# Recognizing an Exposed Sheet on FdhD with a Helical Minibinder

A solvent-facing β-sheet poses a mixed chemical problem: a partner must cover its nonpolar side chains while accommodating the hydroxyls, carboxylates and backbone groups among them. The sulfur carrier protein FdhD of Brucella abortus biovar 1 presents such a surface, approached here by two helices of a 73-residue minibinder.

Target sequence: MTNQKISRDVHHLAHRMSGFQESSRIVPEEAPIAMSYNGTTQAVMMATPGDLEDFAIGFSLTENIVTRIEEIEALDIVAFESGIDIQMKLAKQPEQRLSARRRFMAGPVGCGLCGIDSIEQALRPLHPLEECSTTFTTRDIAAAVASLGAAQALNAKTHATHGAGFFRPGEGLFAVREDIGRHNALDKLIGAVAREGLLAEEGIVAITSRVSVEMVQKAVMLGVPVLAAISAPTALAIRTAEAANLTLVALVRDEEFDIYTHCGRIIES

Starting binder sequence: GAAEREARGQRILASDKNAAYLFVANDPNPAHHEAAFELLKQRAEALERQGKISKAQRKIIVEELRKILLLGQ

Computed backbone of the complex, before any changes:
């Protein structure tokens, strides 16, 4: 079965002001995780080997391999000595789309046309969020990030993992997911939200990491109107969030933060 | 039949190579490359045991993955 450890106690030699001392520390596990569709490997990623069903669902959605969770007809997690293969069976339509997409990817090795990689990125469409009257308070932003930090059980032990959380005003955190990789943590969260069948437009995604374009893209693919981060965004992430109708909030510290895009969605409480 | 197994082996070879190239491009750590190689090798061996690919196809897949992940080719 998939009884994988996500952390490990490791002995070390600590240097302190008093000199060397033998000690121990809990560190996160990482393992290669393969995503496989209908018998073929799509990707391999280094990840913390927990929440793997959520990881697979979220990855499939944010990579536009599927558009809805039901298009994954079966999911089997197969552990090997050296890592994990997540084996998914796709419905016919998404399987055909993935096969067509792979024609473009099969060309990058030795291909002189840099436009092929750009076309592949463009064919993974980022549809702007639909207009929505939902608003959130400044207190909601602060609560989302604070509750994420409080709920990161693995980071509390290791100080070495990223977190992603889905917060709904009045309900608190719906889910928290952690991973050594920031993109993996967000994919796991997206998978968890999708499994519950909830409308993302009613919540805030909070993350602990810096905001890259890819993190913005994943939030928009989920359909959440607000992404709130502890760390800073890049200029490209800001431009992407603006174009996609995503409210991007960053540098969240207690009740202080910066709103970079679509600031009208946030109302002072 | 044999034709379906041959076609399956070719698809697996193509997809595994693509995944390996992308992995190396996105993760420069040689220890991670070795871990990914061992995972994909064990997966190919399992597919052979299940009769989904031939022994010859498994050998080709493993050799091509070794080139990409361990030998930088």
């Amino acid at each position: 079965m998939t009884n994988q450890k996500i952390s490990r106690d490791v002995h070390h030699l600590a240097h302190r002001m008093s000199g060397f001392q033998e000690s121990s520390r809990i560190v996160p596990e990482e393992a290669p995780i393969a995503m496989s569709y209908n018998g073929t490997t799509q990707a391999v990623m280094m990840a913390t080997p927990g929440d793997l069903e959520d990881f697979a669902i979220g990855f499939s959605l944010t990579e536009n391999i599927v558009t809805r969770i039901e298009e994954i007809e079966a999911l089997d997690i197969v552990a090997f000595e050296s890592g994990i293969d997540i084996q998914m069976k796709l419905a016919k339509q998404p399987e055909q789309r993935l096969s067509a997409r792979r024609r473009f990817m099969a060309g990058p090795v030795g291909c002189g046309l840099c436009g092929i990689d750009s076309i592949e990125q463009a064919l993974r469409p980022l549809h702007p969020l639909e207009e929505c009257s939902t608003t959130f308070t400044t207190r909601d932003i602060a609560a989302a990030v604070a509750s994420l930090g409080a709920a990161q059980a693995l980071n509390a032990k290791t100080h070495a993992t990223h977190g992603a959380g889905f917060f709904r005003p009045g309900e608190g955190l719906f889910a928290v997911r952690e991973d050594i990789g920031r993109h993996n943590a967000l994919d796991k969260l997206i998978g968890a939200v999708a499994r519950e069948g909830l409308l993302a437009e009613e919540g805030i995604v909070a993350i602990t990491s810096r905001v890259s374009v890819e993190m913005v893209q994943k939030a928009v693919m989920l359909g959440v109107p607000v992404l709130a981060a502890i760390s800073a965004p890049t200029a490209l992430a800001i431009r992407t969030a603006e174009a996609a109708n995503l409210t991007l909030v960053a540098l969240v510290r207690d009740e202080e933060f910066d709103i970079y895009t679509h600031c009208g969605r946030i109302i002072e409480s | 039949g044999a034709a379906e197994r041959e076609a399956r082996g070719q698809r697996i070879l193509a997809s595994d190579k693509n995944a390996a190239y992308l992995f190396v491009a996105n993760d420069p750590n040689p220890a991670h490359h070795e871990a990914a190689f061992e995972l994909l090798k064990q997966r190919a061996e399992a597919l052979e045991r299940q009769g989904k690919i031939s022994k010859a196809q498994r050998k080709i897949i493993v050799e091509e993955l070794r080139k990409i992940l361990l030998l930088g080719q």

All structures are computer models, and the effects on binding are predicted from them rather than measured. Each variant carries mutations in the binder and is compared with the parent sequence, the best design up to that point.

## Ala46→Ser

Ala46, on the binder's second helix, rests against target Phe80. With serine here the design ranks better and becomes the parent sequence. Ser46 keeps the same contact, so the interface offers no clear explanation; a hydroxyl may simply suit a partly exposed position.

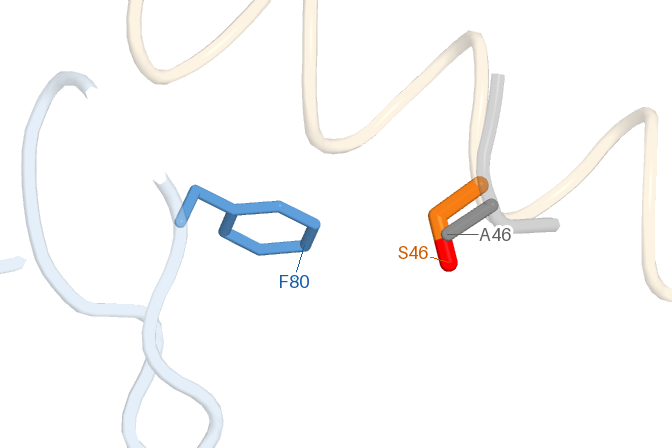
Ala46→Ser beside target Phe80, with the old side chain in gray, the new in orange and target residues in blue. Throughout, dashed lines are the polar contacts of just the one model drawn; a bond that most other predictions lack is treated as absent in the text.

## Gln42→Glu

On the same helix, Gln42 lies against target Phe80 and hydrogen-bonds to the backbone of Glu81 and Ser82 and to the Ser82 hydroxyl. The glutamate variant ranks worse and is dropped. The hydrogen bonds persist and packing extends to Ser82, but the binder shifts position. A negative charge near target Glu81 may offset the closer fit.

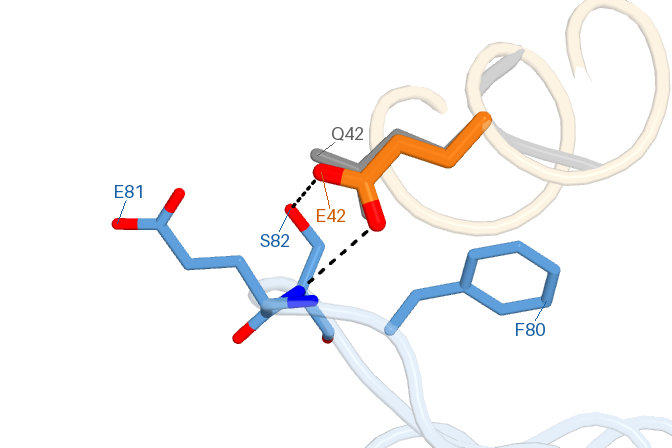
Gln42→Glu with target Phe80, Glu81 and Ser82.

## Ala19→Gln

Ala19, on the first helix, only grazes target Thr41, Gln42 and Ala43. Glutamine ranks far worse. It packs against target Thr41 and Gln42 and bonds to the latter's backbone, but fitting a long polar chain here probably costs more than these contacts return.

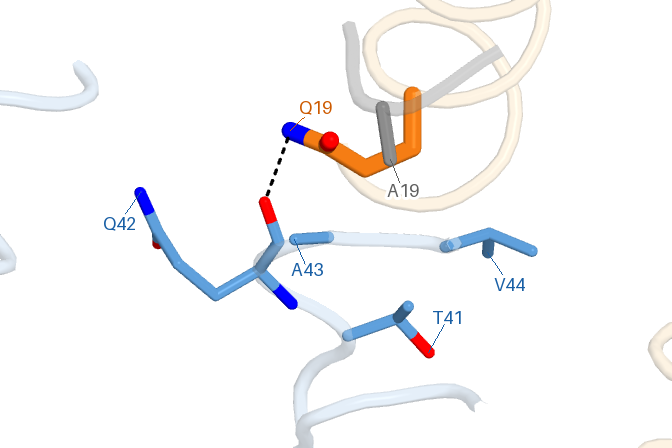
Ala19→Gln along target residues Thr41 to Val44.

## Leu22→Asn and His32→Leu

Leu22 of the first helix brushes target Ile116, while His32 of the second packs against target Glu30 and Met46 and hydrogen-bonds to Glu30. The pair ranks worse, and neither is kept. Asn22 finds no lasting partner, and Leu32 retains only Met46. Losing the bond to Glu30 is a plausible cause, though the two effects cannot be separated.

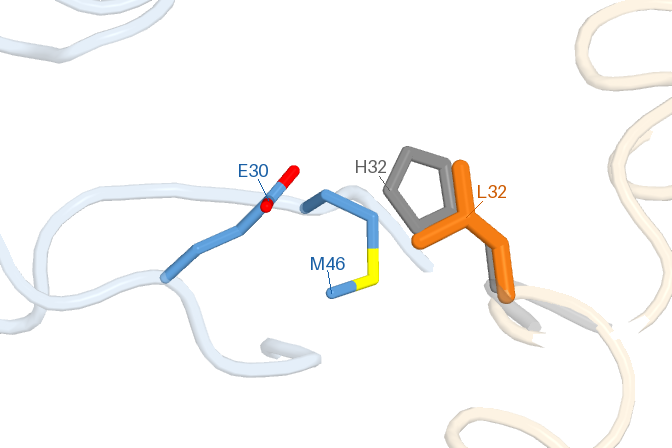
His32→Leu with target Glu30 and Met46.

## Asp16→Ala and Gln42→Glu

Asp16, on the first helix, hydrogen-bonds to target Thr41, and binder Gln42 engages target Phe80 through Ser82. Changing both leaves the ranking about level, so the parent sequence stands. Ala16 scarcely reaches Thr41. Glu42 keeps its hydrogen bonds and packs along all three residues, close to the like charge of Glu81. The Asp16 bond appears dispensable in this combination.

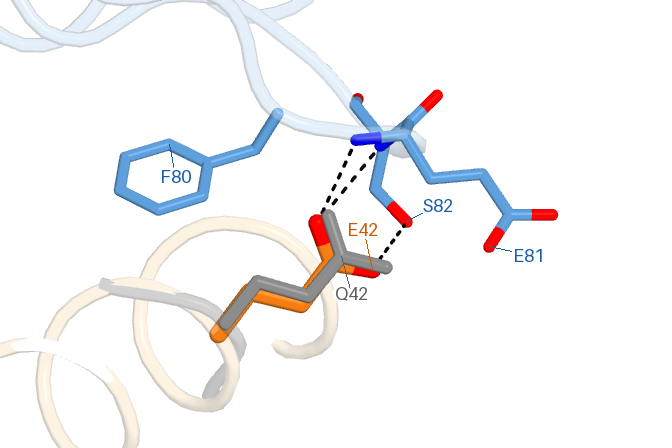
Gln42→Glu in the double variant, with target Phe80, Glu81 and Ser82.

## Gln42→Phe

An aromatic ring replaces the amide that bonds to target Glu81 and Ser82. This variant ranks far worse, and the binder cannot be placed reliably on the target. Phenylalanine's bulk and lack of hydrogen-bonding groups presumably suit this loop poorly.

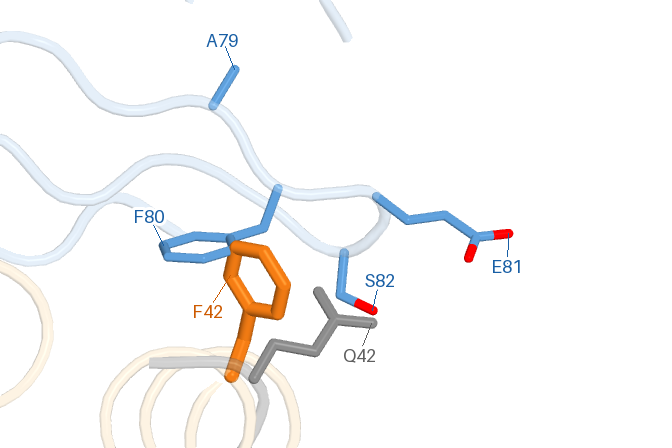
Gln42→Phe overlaid on the parent's pose, near target Ala79 to Ser82.

## Asn18→Val

Asn18, on the first helix, makes glancing contact with target Met105. Valine ranks far worse, with no dependable model of the complex. So slight a contact does not explain the loss; a β-branched residue may disturb the helix itself.

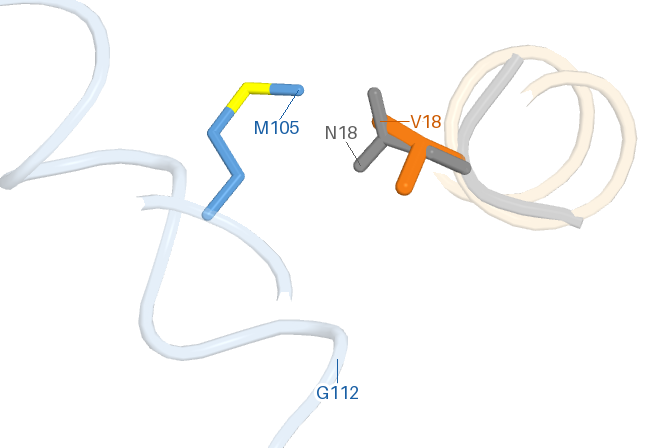
Asn18→Val overlaid on the parent's pose, with target Met105 and Gly112.

## Leu39→Ile

From the second helix, Leu39 nestles among target Pro32, Ile33, Ala34, Phe80, Gly83 and Ile84. Its isomer ranks worse. Ile39 loses Ile33 and Ala34, although binder Leu40 gains contact with target Thr41. Branching nearer the backbone seems to fill this nonpolar patch less well.

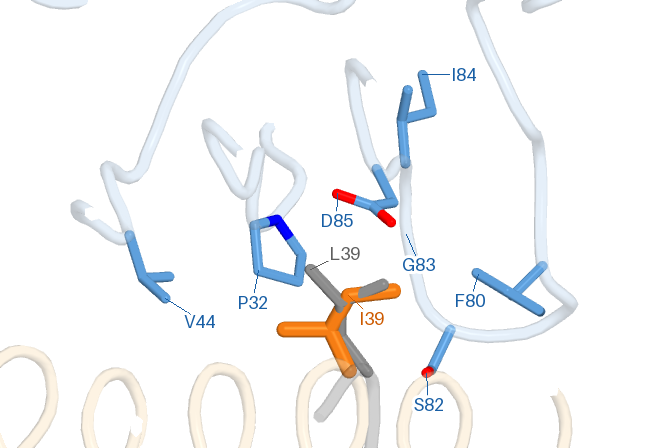
Leu39→Ile amid target residues including Pro32, Phe80, Gly83 and Ile84.

## Asp16→Arg

This mutation lengthens the side chain bonded to target Thr41 and reverses its charge. The result ranks far worse. Arg16 still bonds to Thr41 and packs against it, and binder Gln42 gains packing with target Ser82. However, binder Leu39 loses target Ile33, and binder Arg43 loses hydrogen bonds to target Ser36 and Gly39. The new arginine may crowd or repel Arg43.

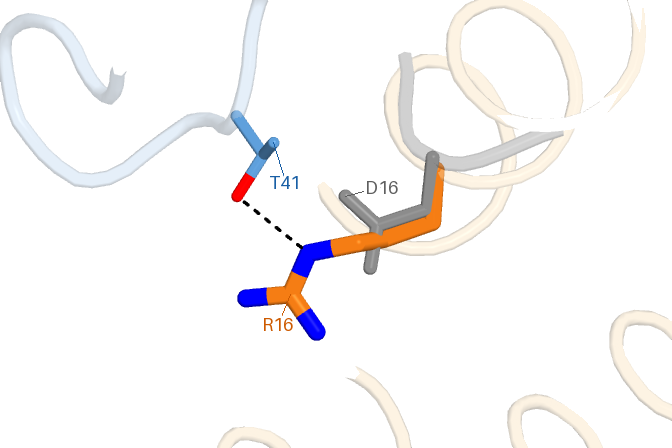
Asp16→Arg beside target Thr41.

## Leu39→Lys

Lysine takes the place of the leucine seated among target Pro32, Phe80 and Ile84. It ranks far worse, and the modelled binding position becomes uncertain. The likely penalty is burying a charge among nonpolar groups.

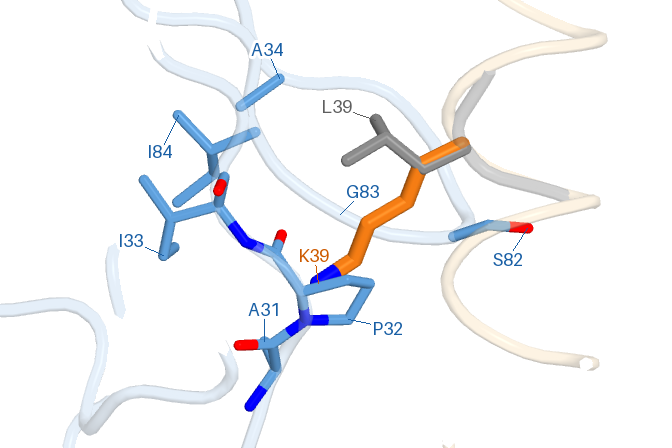
Leu39→Lys overlaid on the parent's pose, between target Ala31 to Ala34 and Ser82 to Ile84.

## Ala19→Gly and Leu39→Trp

Ala19 skims target Thr41 to Ala43, while Leu39 occupies the patch around target Pro32 and Ile84. Together the mutations rank far worse and yield no trustworthy arrangement of the complex. Tryptophan may be too large and glycine may loosen the first helix, but neither can be blamed alone.

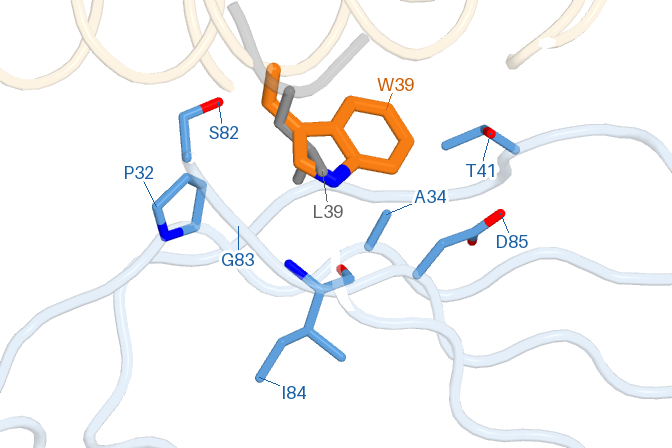
Leu39→Trp with target residues including Pro32, Ala34, Gly83 and Ile84.

## Leu22→Gln and Pro28→Ser

Leu22 lightly touches target Ile116, and Pro28, in the loop between the helices, has no consistent target contact. This variant ranks better, and both mutations enter the parent sequence. Gln22 just reaches target Gln42, and Ser28 still lacks a steady partner. The contacts do not explain the gain, which might reflect a more polar surface or a more relaxed loop.

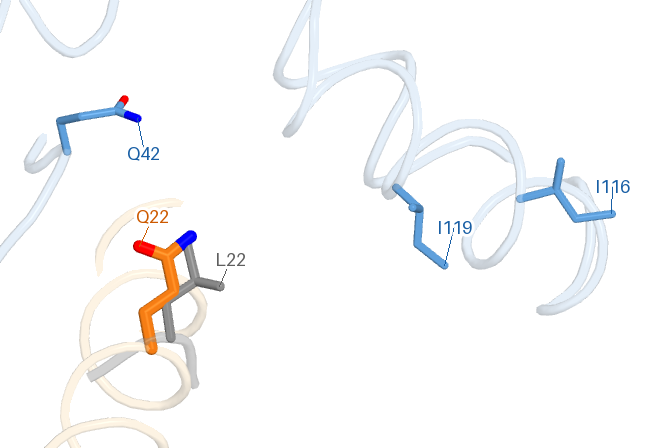
Leu22→Gln with target Gln42, Ile116 and Ile119.

## Gln42→Glu alongside Gln22 and Ser28

In the updated parent sequence, binder Gln42 still touches target Phe80 and bonds to Glu81 and Ser82. Glutamate now ranks about the same and is not adopted. It preserves those bonds and adds packing against Glu81 and Ser82, while binder Ala19 loses contact with target Ala43. Any cost of the charge seems to depend on context.

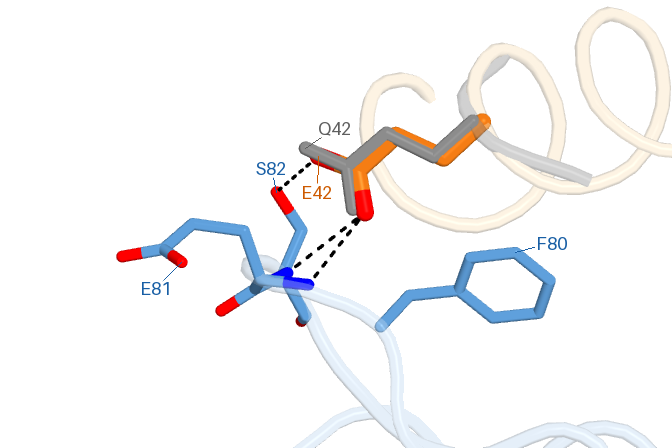
Gln42→Glu in the updated sequence, with target Phe80, Glu81 and Ser82.

## Arg43→Ile

Arg43, on the second helix, packs against target Phe80 and Asp85, forms a salt bridge with Asp85, and hydrogen-bonds to Ser36, Thr41 and the Gly39 backbone. Isoleucine ranks better and is carried forward. Ile43 gives up the polar network but keeps both packing contacts. Meanwhile binder Ser15 bonds to the backbone of target Thr41, binder Leu40 and Gln42 gain packing with target Thr41 and Ser82 respectively, and binder Ala19 loses target Ala43. Arginine's bonds may scarcely repay the cost of shedding water, and a compact residue may let its neighbors settle closer.

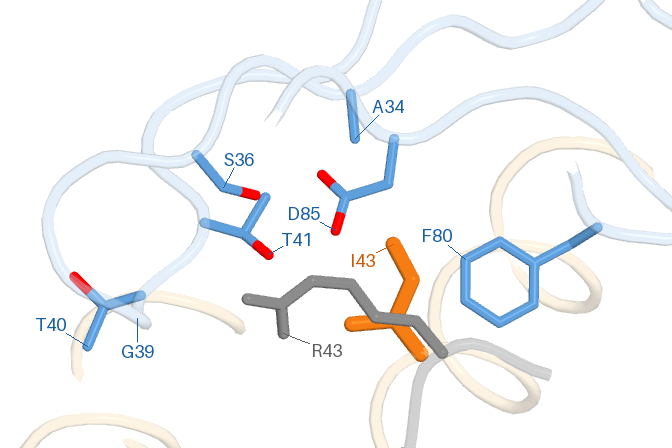
Arg43→Ile with target residues including Ser36, Gly39, Thr41, Phe80 and Asp85.

## Ala46→Ser, Leu22→Gln, Pro28→Ser and Arg43→Ile combined

The best design carries these four mutations. It ranks far better than the starting binder, and its interface is predicted with confidence.

Final binder sequence: GAAEREARGQRILASDKNAAYQFVANDSNPAHHEAAFELLKQIAESLERQGKISKAQRKIIVEELRKILLLGQ

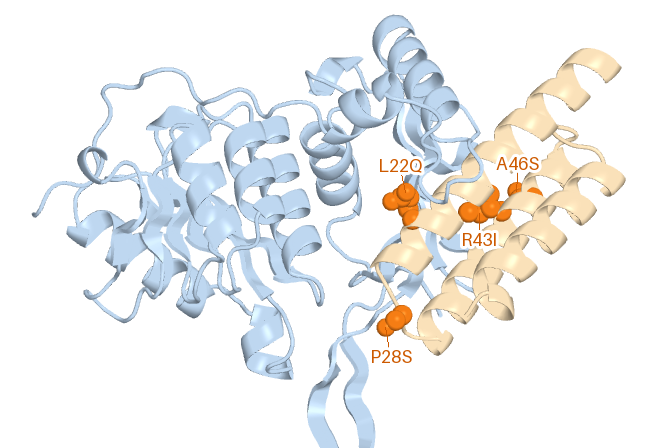
The final complex, with FdhD in pale blue, the binder in pale orange and the mutated side chains as orange spheres.

## What FdhD asks of a binder

The predictions favor a nonpolar center with leucine at binder position 39, against target Pro32, Ile33, Phe80, Gly83 and Ile84. Binder Phe23, Ala35 and Leu40, which are never varied, also cover target Pro32, Thr41 and Val44 to Met46. Beside target Phe80, isoleucine is preferred to arginine at binder position 43, and serine to alanine at 46.

Around this center, the models favor polar side chains: binder Gln42 for the target's Glu81–Ser82 loop, where glutamate is at best equal, and probably His32 for target Glu30. Binder Ser15 adds a bond to target Thr41, and Gln22 and Ser28 are supported only as a pair.

The binder residues to avoid are isoleucine, lysine and probably tryptophan at 39, phenylalanine at 42, arginine at 16, valine at 18 and glutamine at 19. On this surface, predicted binding appears to depend more on how well side chains fit than on how many polar contacts they make.